User: How can a small protein grip a helical surface that mixes greasy side chains with charged ones? The target is an HTH MarR-type domain-containing protein, and the binder has 63 residues.

Target sequence: MKNKFDSFEMAMLIKEIYSSTMNILSSSLKESGLTHQQIMVIKIIGHNKEVTISKLCEEMHLAKGTVSGIVQRLESIGYLEKIKYDSDKRNTYVRFSDKGLEFSKEFRMKINNSFDIVFDKFTNEEGERAIEELRRIKDKIKKIN

Starting binder: SRMLEFLKSMEESIKALLRIFQRAVEEMEERGDDEEEIEEYKRVVEELKELIEQSKFFIRLFS

A model of the two together, with the target as the first chain:
């Protein structure tokens, strides 16, 4: 039995809405000039204040050589500092420089503002309804299985 | 947060669409449907996979 509405068109609209949202957020990332891996290192350090390279490897599921390269790049542009403590010479610690800390704060604000722009034309009620409708669609589709 | 909830809800919708389109492709291939139509659906499958990968990154960023 055919639906009263075009189910293929509905699926394409959902995909297009999500793709457009991702493009807006991705544009904010591109303006930073940083890769996704570099951004994730900055996020992890922002959450933990100071971490070892080993901790970054664990969190990112990446090899030590890869993480060391990412950290070196961020250090070379002035965002990170490597530290060796006399009490723990087996580990290299990483933290923000002053410049990196300011960048991290500004970056977080910029990403949040980009998301606000996506929904700037929505009232709070409209935004809540949109989320509710998306949840209903997900739940109905999930129940087919 | 609202952003994280929105991103998770959208990702679940896209994952559900992915499964539907993957099944449609399998059934269309079994039936021997028009190859141009099958390829259109396969392109949709690949686009949905890419959106899911982008979504994983942003969900983690805002977690």
């Amino acid at each position: 039995m055919k639906n009263k509405f075009d189910s293929f068109e509905m699926a394409m609209l959902i995909k297009e809405i999500y793709s457009s949202t991702m493009n807006i957020l991705s544009s904010s990332l591109k303006e930073s000039g940083l890769t996704h891996q570099q951004i994730m290192v900055i996020k992890i350090i922002g959450h933990n204040k100071e971490v070892t390279i080993s901790k970054l490897c664990e969190e990112m599921h990446l090899a030590k050589g890869t993480v060391s390269g990412i950290v070196q790049r961020l250090e070379s542009i002035g965002y990170l500092e490597k530290i060796k403590y006399d009490s723990d010479k087996r580990n290299t610690y990483v933290r923000f420089s002053d410049k990196g800390l300011e960048f991290s704060k500004e970056f977080r604000m910029k990403i949040n503002n980009s998301f606000d722009i996506v929904f700037d034309k929505f009232t709070n009620e409209e935004g809540e309804r949109a989320i509710e409708e998306l949840r209903r669609i997900k739940d109905k589709i999930k129940k087919i299985n | 947060s609202r952003m994280l909830e929105f991103l998770k809800s959208m990702e679940e919708s896209i994952k559900a669409l992915l499964r539907i389109f993957q099944r449609a492709v399998e059934e269309m291939e079994e039936r021997g449907d028009d190859e141009e139509e099958i390829e259109e659906y396969k392109r949709v499958v690949e686009e949905l996979k890419e959106l899911i990968e982008q979504s994983k990154f942003f969900i983690r960023l805002f977690s």

Advisor: It has to bury nonpolar surface without stranding polar groups, here using two helices. The structures and binding verdicts are all computed, and none has experimental support. Each mutant is compared with the parent sequence, the best design up to that point.

User: Binder Ile14, in helix 1, rests on target Tyr18, and Phe57, in helix 2, on target Leu29, His36 and Met40. Is p.Ile14Leu with p.Phe57Val deleterious to binding?

Advisor: Yes, severely so in the prediction, which finds no convincing bound arrangement. Valine is probably too short to replace the ring, though either swap could be responsible.

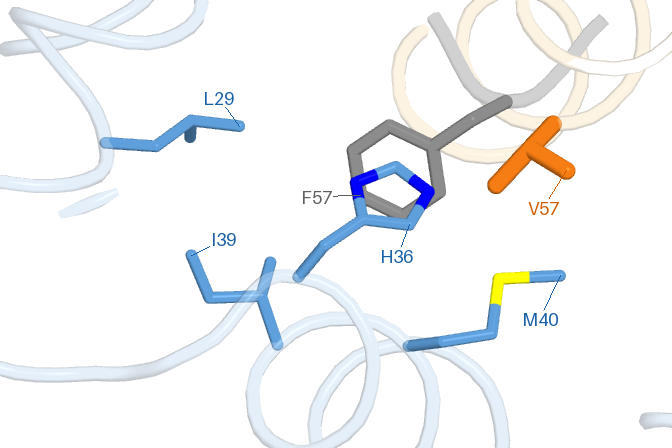
Binder p.Phe57Val beside target Leu29, His36, Ile39 and Met40, with the old side chain gray, the new one orange and target residues blue. Here and below, any dashes link polar atoms that lie close in one sampled model; the text follows the consensus of the predictions, so the two can differ.

User: Binder Ile20 grazes target Ile141, and Phe62 lies against target Ile111. Will the target be bound less tightly after p.Ile20Thr and p.Phe62Lys?

Advisor: Yes, far less tightly, according to the model. The binder finds no reliable placement, perhaps because both swaps bring polar groups to greasy partners.

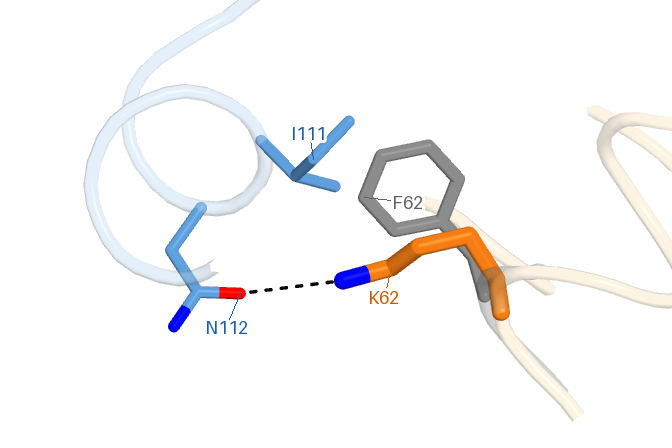
Binder p.Phe62Lys beside target Ile111 and Asn112.

User: Binder Phe6 contacts target Thr21 and Phe115, while Phe58 covers target Met22, Leu25 and Leu29. Do p.Phe6Leu and p.Phe58Leu leave binding intact?

Advisor: No, they are predicted to impair it. Leu6 loses Thr21 and Leu58 loses Leu29, although binder Leu61 picks up target Leu29 and Ile39. Leucine seems to lack the rings' reach.

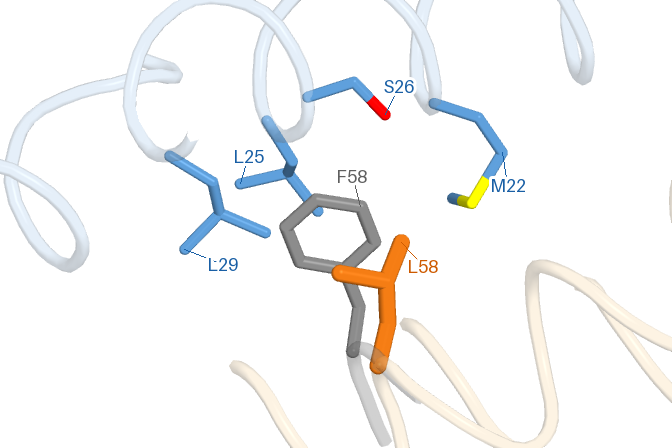
Binder p.Phe58Leu beside target Met22, Leu25, Ser26 and Leu29.

User: In helix 1, Ser13 brushes target Lys138 and Ala16 sits on target Ile141. Might the mutant with p.Ser13Ile and p.Ala16Gly be expected to bind more poorly?

Advisor: No, it should bind better, and it becomes the parent sequence. Ile13 packs against Lys138, while Gly16 hardly meets Ile141. Lysine's hydrocarbon stem plausibly suits isoleucine, but the swaps' contributions cannot be separated.

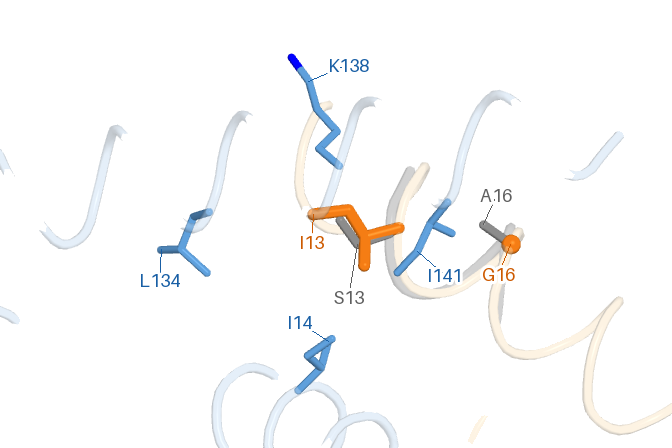
Binder p.Ser13Ile and p.Ala16Gly beside target Ile14, Leu134, Lys138 and Ile141.

User: Binder Phe6 lies on target Thr21 and Phe115. Arg60 touches target Met40 and makes backbone hydrogen bonds with target Lys43 and Glu59. Assume p.Phe6Asn and p.Arg60Phe are introduced. Is binding predicted to drop?

Advisor: No, it is predicted to stay about level, so the parent sequence stands. Asn6 has no lasting contact, while Phe60 packs on target Met40, Lys43 and Ile44. That packing may offset the losses.

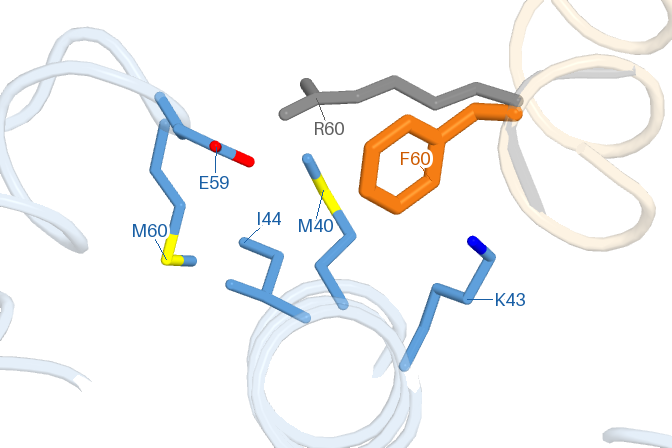
Binder p.Arg60Phe beside target Met40, Lys43, Ile44 and Glu59.

User: Binder Ile13 leans on target Lys138, and Leu61 on target Lys43. Is p.Ile13Tyr with p.Leu61Asp deleterious?

Advisor: Yes, the predicted damage is large, and no dependable complex emerges. Despite the nearby lysine, aspartate may be costly to bury, and tyrosine may be too bulky.

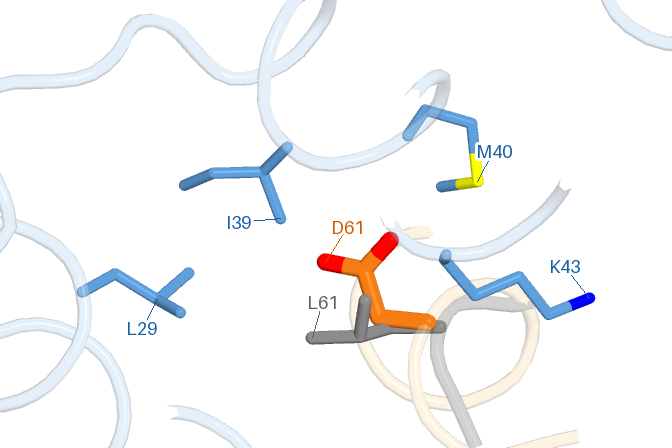
Binder p.Leu61Asp, overlaid on the earlier design's pose, beside target Leu29, Ile39, Met40 and Lys43.

User: Binder Glu11 skims target Tyr18, while Ser55, in helix 2, packs against that tyrosine and hydrogen-bonds to it. Is the target held less tightly after p.Glu11Gln and p.Ser55Ala?

Advisor: No, more tightly in the model, and both swaps are kept. Gln11 now supplies the hydrogen bond, and Ala55 packs on target Tyr18 and Met22. The pair may work together, with alanine also favoring the helix.

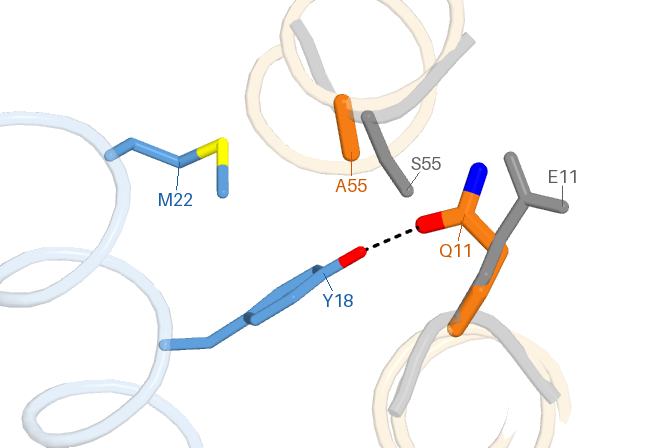
Binder p.Ser55Ala and p.Glu11Gln beside target Tyr18 and Met22.

User: Binder Ser9 only just reaches target Lys138, and Leu48 rests on target Lys15. Do p.Ser9Asp and p.Leu48Phe leave binding intact?

Advisor: Yes, and they improve predicted binding, giving a new parent sequence. Asp9 packs against Lys138 and forms a salt bridge with it, while Phe48 stays on Lys15, joined by binder Glu47. Charge pairing and broader packing could both contribute.

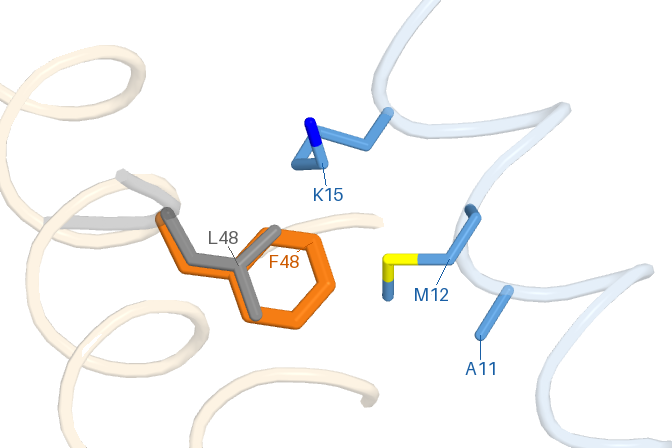
Binder p.Leu48Phe beside target Ala11, Met12 and Lys15.

User: Binder Met10 touches target Tyr18, and Phe62 now spans target Leu25 and Ile111. Might p.Met10Leu with p.Phe62Leu bind more poorly?

Advisor: Yes, much poorer binding is expected. Leu10 keeps Tyr18, but Leu62 reaches only Ile111. Losing the ring may matter, though that modest contact change hardly explains so large a fall.

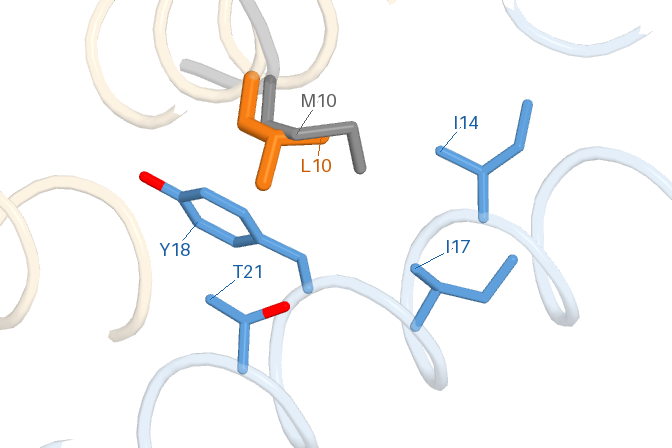
Binder p.Met10Leu beside target Ile14, Ile17, Tyr18 and Thr21.

User: Binder Gln11 hydrogen-bonds to target Tyr18, and Leu51, in helix 2, lies on target Tyr18 and Ser19. With p.Gln11Asn and p.Leu51Pro, is binding predicted to drop?

Advisor: Yes, it is predicted to drop. Asn11 retains the hydrogen bond, and Pro51 touches target Lys15 and Tyr18. Target Met12 loses binder Phe21 and Val44 but gains Phe48, suggesting that proline distorts the helix.

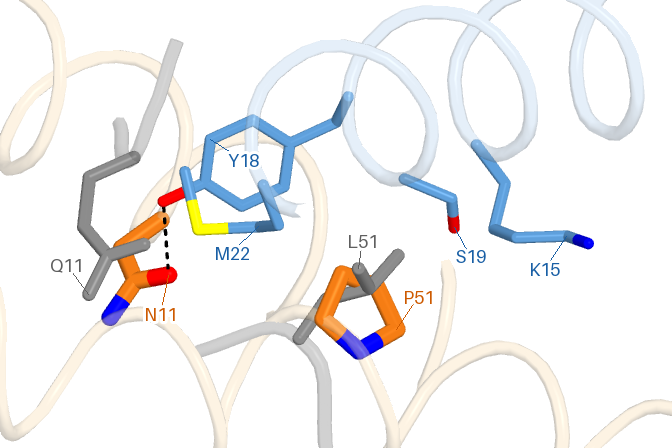
Binder p.Leu51Pro and p.Gln11Asn beside target Lys15, Tyr18, Ser19 and Met22.

User: Binder Ala55 meets target Tyr18 and Met22, and Phe57 nestles among target Leu29, His36, Ile39 and Met40. Are p.Ala55Met and p.Phe57Met deleterious?

Advisor: Yes, strongly, as modelled. Met55 keeps its partners, but Met57 holds only His36, and binder Gln11 loses its hydrogen bond. A flexible chain probably fills the ring's space badly, and Met55 may crowd Tyr18.

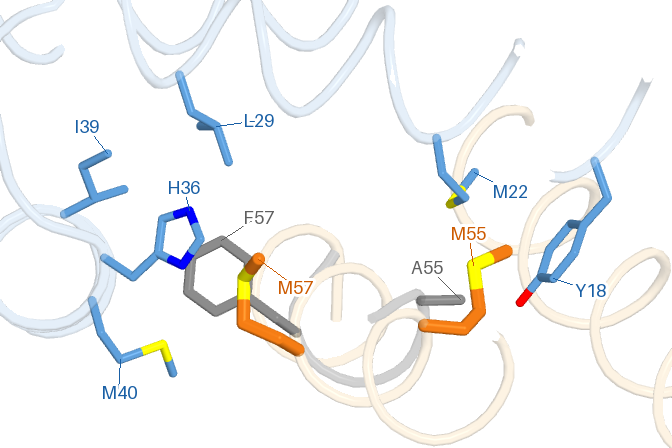
Binder p.Phe57Met and p.Ala55Met beside target Tyr18, Met22, Leu29, His36, Ile39 and Met40.

User: Binder Val44 contacts target Met12, and Leu61 contacts target Ile39 and Lys43. Will the grip loosen after p.Val44Ser and p.Leu61Ser?

Advisor: Yes, the computed grip is far looser. Ser44 scarcely reaches Met12, and Ser61 merely brushes target Met40 and Lys43. Small polar side chains likely leave nonpolar surface uncovered.

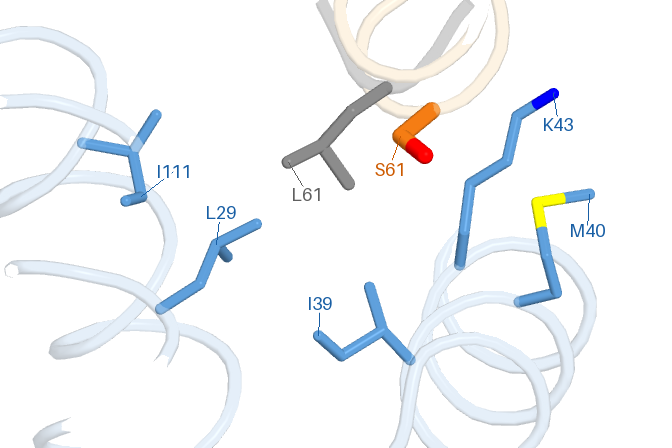
Binder p.Leu61Ser beside target Leu29, Ile39, Met40 and Lys43.

User: Binder Phe57 sits among target Leu29, His36, Ile39 and Met40, and Phe58 among target Met22, Leu25, Ser26 and Leu29. Does binding survive p.Phe57Tyr and p.Phe58Leu intact?

Advisor: No, it is predicted to suffer badly. Tyr57 hydrogen-bonds to the His36 backbone but loses Leu29 and Ile39, while Leu58 loses Ser26 and Leu29. The new bond apparently cannot repay the lost packing.

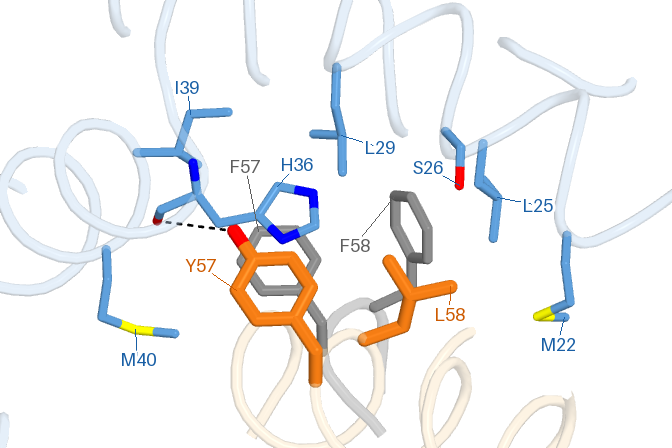
Binder p.Phe57Tyr and p.Phe58Leu beside target Met22, Leu25, Leu29, His36, Ile39 and Met40.

User: Binder Gly16 lightly touches target Ile141 and Asn145, and Phe57 fills its site by target Leu29 and Met40. Should p.Gly16Ile with p.Phe57His bind more poorly?

Advisor: Yes, far poorer binding is expected. Ile16 packs on Ile141 while binder Leu17 loses it, and His57 keeps no stable contact. Histidine is probably too small and polar here, though Ile16 may share the blame.

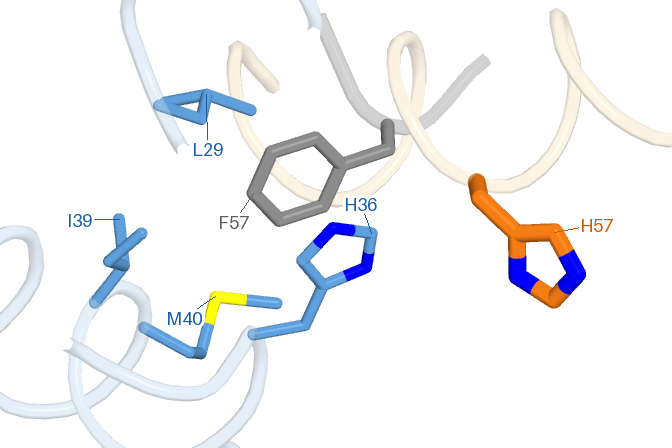
Binder p.Phe57His beside target Leu29, His36, Ile39 and Met40.

User: Binder Ile13 contacts target Ile14 and Lys138, and Phe58 covers target Met22, Leu25, Ser26 and Leu29. Assuming p.Ile13Val and p.Phe58Asn, is binding predicted to drop?

Advisor: Yes, it is predicted to drop steeply. Val13 shifts to target Ile141, and Asn58 only skims Met22, Leu25 and Leu29. A small amide seems a poor cover for that greasy patch.

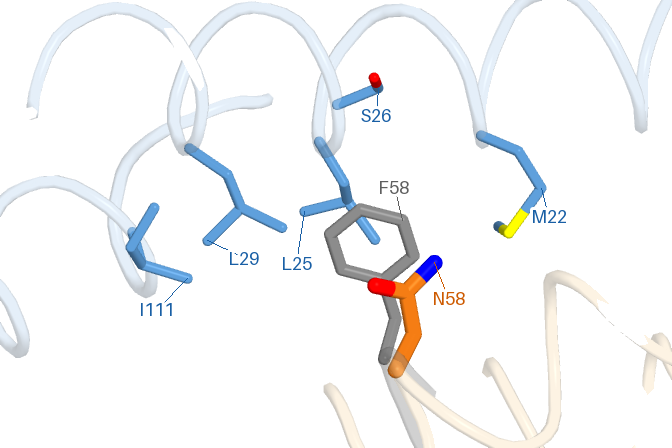
Binder p.Phe58Asn beside target Met22, Leu25, Ser26 and Leu29.

User: Binder Gln11 hydrogen-bonds to target Tyr18, and Ile13 lies against target Ile14 and Lys138. Are p.Gln11Lys and p.Ile13Phe deleterious?

Advisor: Yes, heavily, by prediction. Lys11 finds no steady partner, Phe13 touches target Ile14 and Ile141, and binder Asp9 loses its salt bridge to Lys138. The larger ring may displace helix 1, though neither swap is isolated.

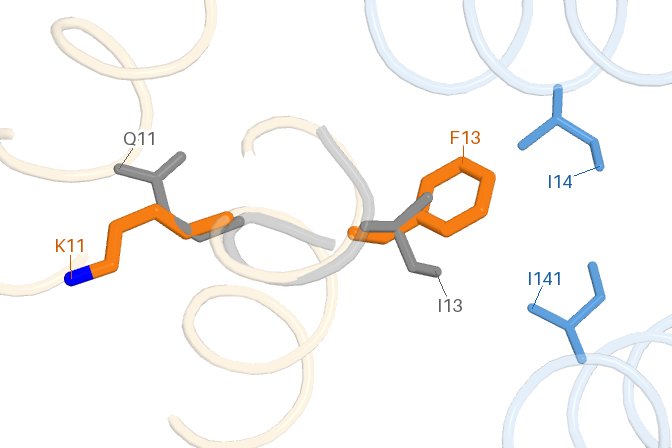
Binder p.Ile13Phe and p.Gln11Lys beside target Ile14 and Ile141, with the old binder overlaid on the new pose.

User: Which design comes out best, and what does this target want?

Advisor: The best carries p.Ser9Asp, p.Glu11Gln, p.Ser13Ile, p.Ala16Gly, p.Leu48Phe and p.Ser55Ala. It is predicted to bind far better than the start, with a confidently modelled interface.

Final binder: SRMLEFLKDMQEIIKGLLRIFQRAVEEMEERGDDEEEIEEYKRVVEEFKELIEQAKFFIRLFS

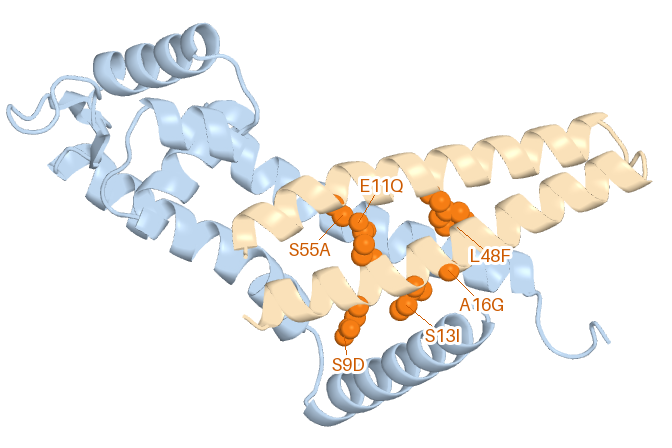
The whole final complex, with the target pale blue, the binder pale orange and side chains that differ from the start as orange spheres.

The predictions favor a large nonpolar cluster at the end of binder helix 2: Phe57 against target Leu29, His36, Ile39 and Met40; Phe58 over target Met22 and Leu25; Leu61 by target Ile39 and Lys43; and Phe62 on target Leu25 and Ile111.

Around target Tyr18, they favor nonpolar Met10, Ile14 and Leu51, a small Ala55 and a hydrogen-bonding Gln11 on the binder. The target's lysines suit packing paired with an acid: binder Ile13 and Asp9 at Lys138, and binder Phe48 and Glu47 at Lys15. Binder positions 6 and 60 appear more tolerant, at least when changed together.

Because swaps come in pairs, individual assignments remain inferences. The predictions argue against shrinking the helix 2 cluster or making it polar, putting aromatic rings at binder position 13, and placing proline within the helix.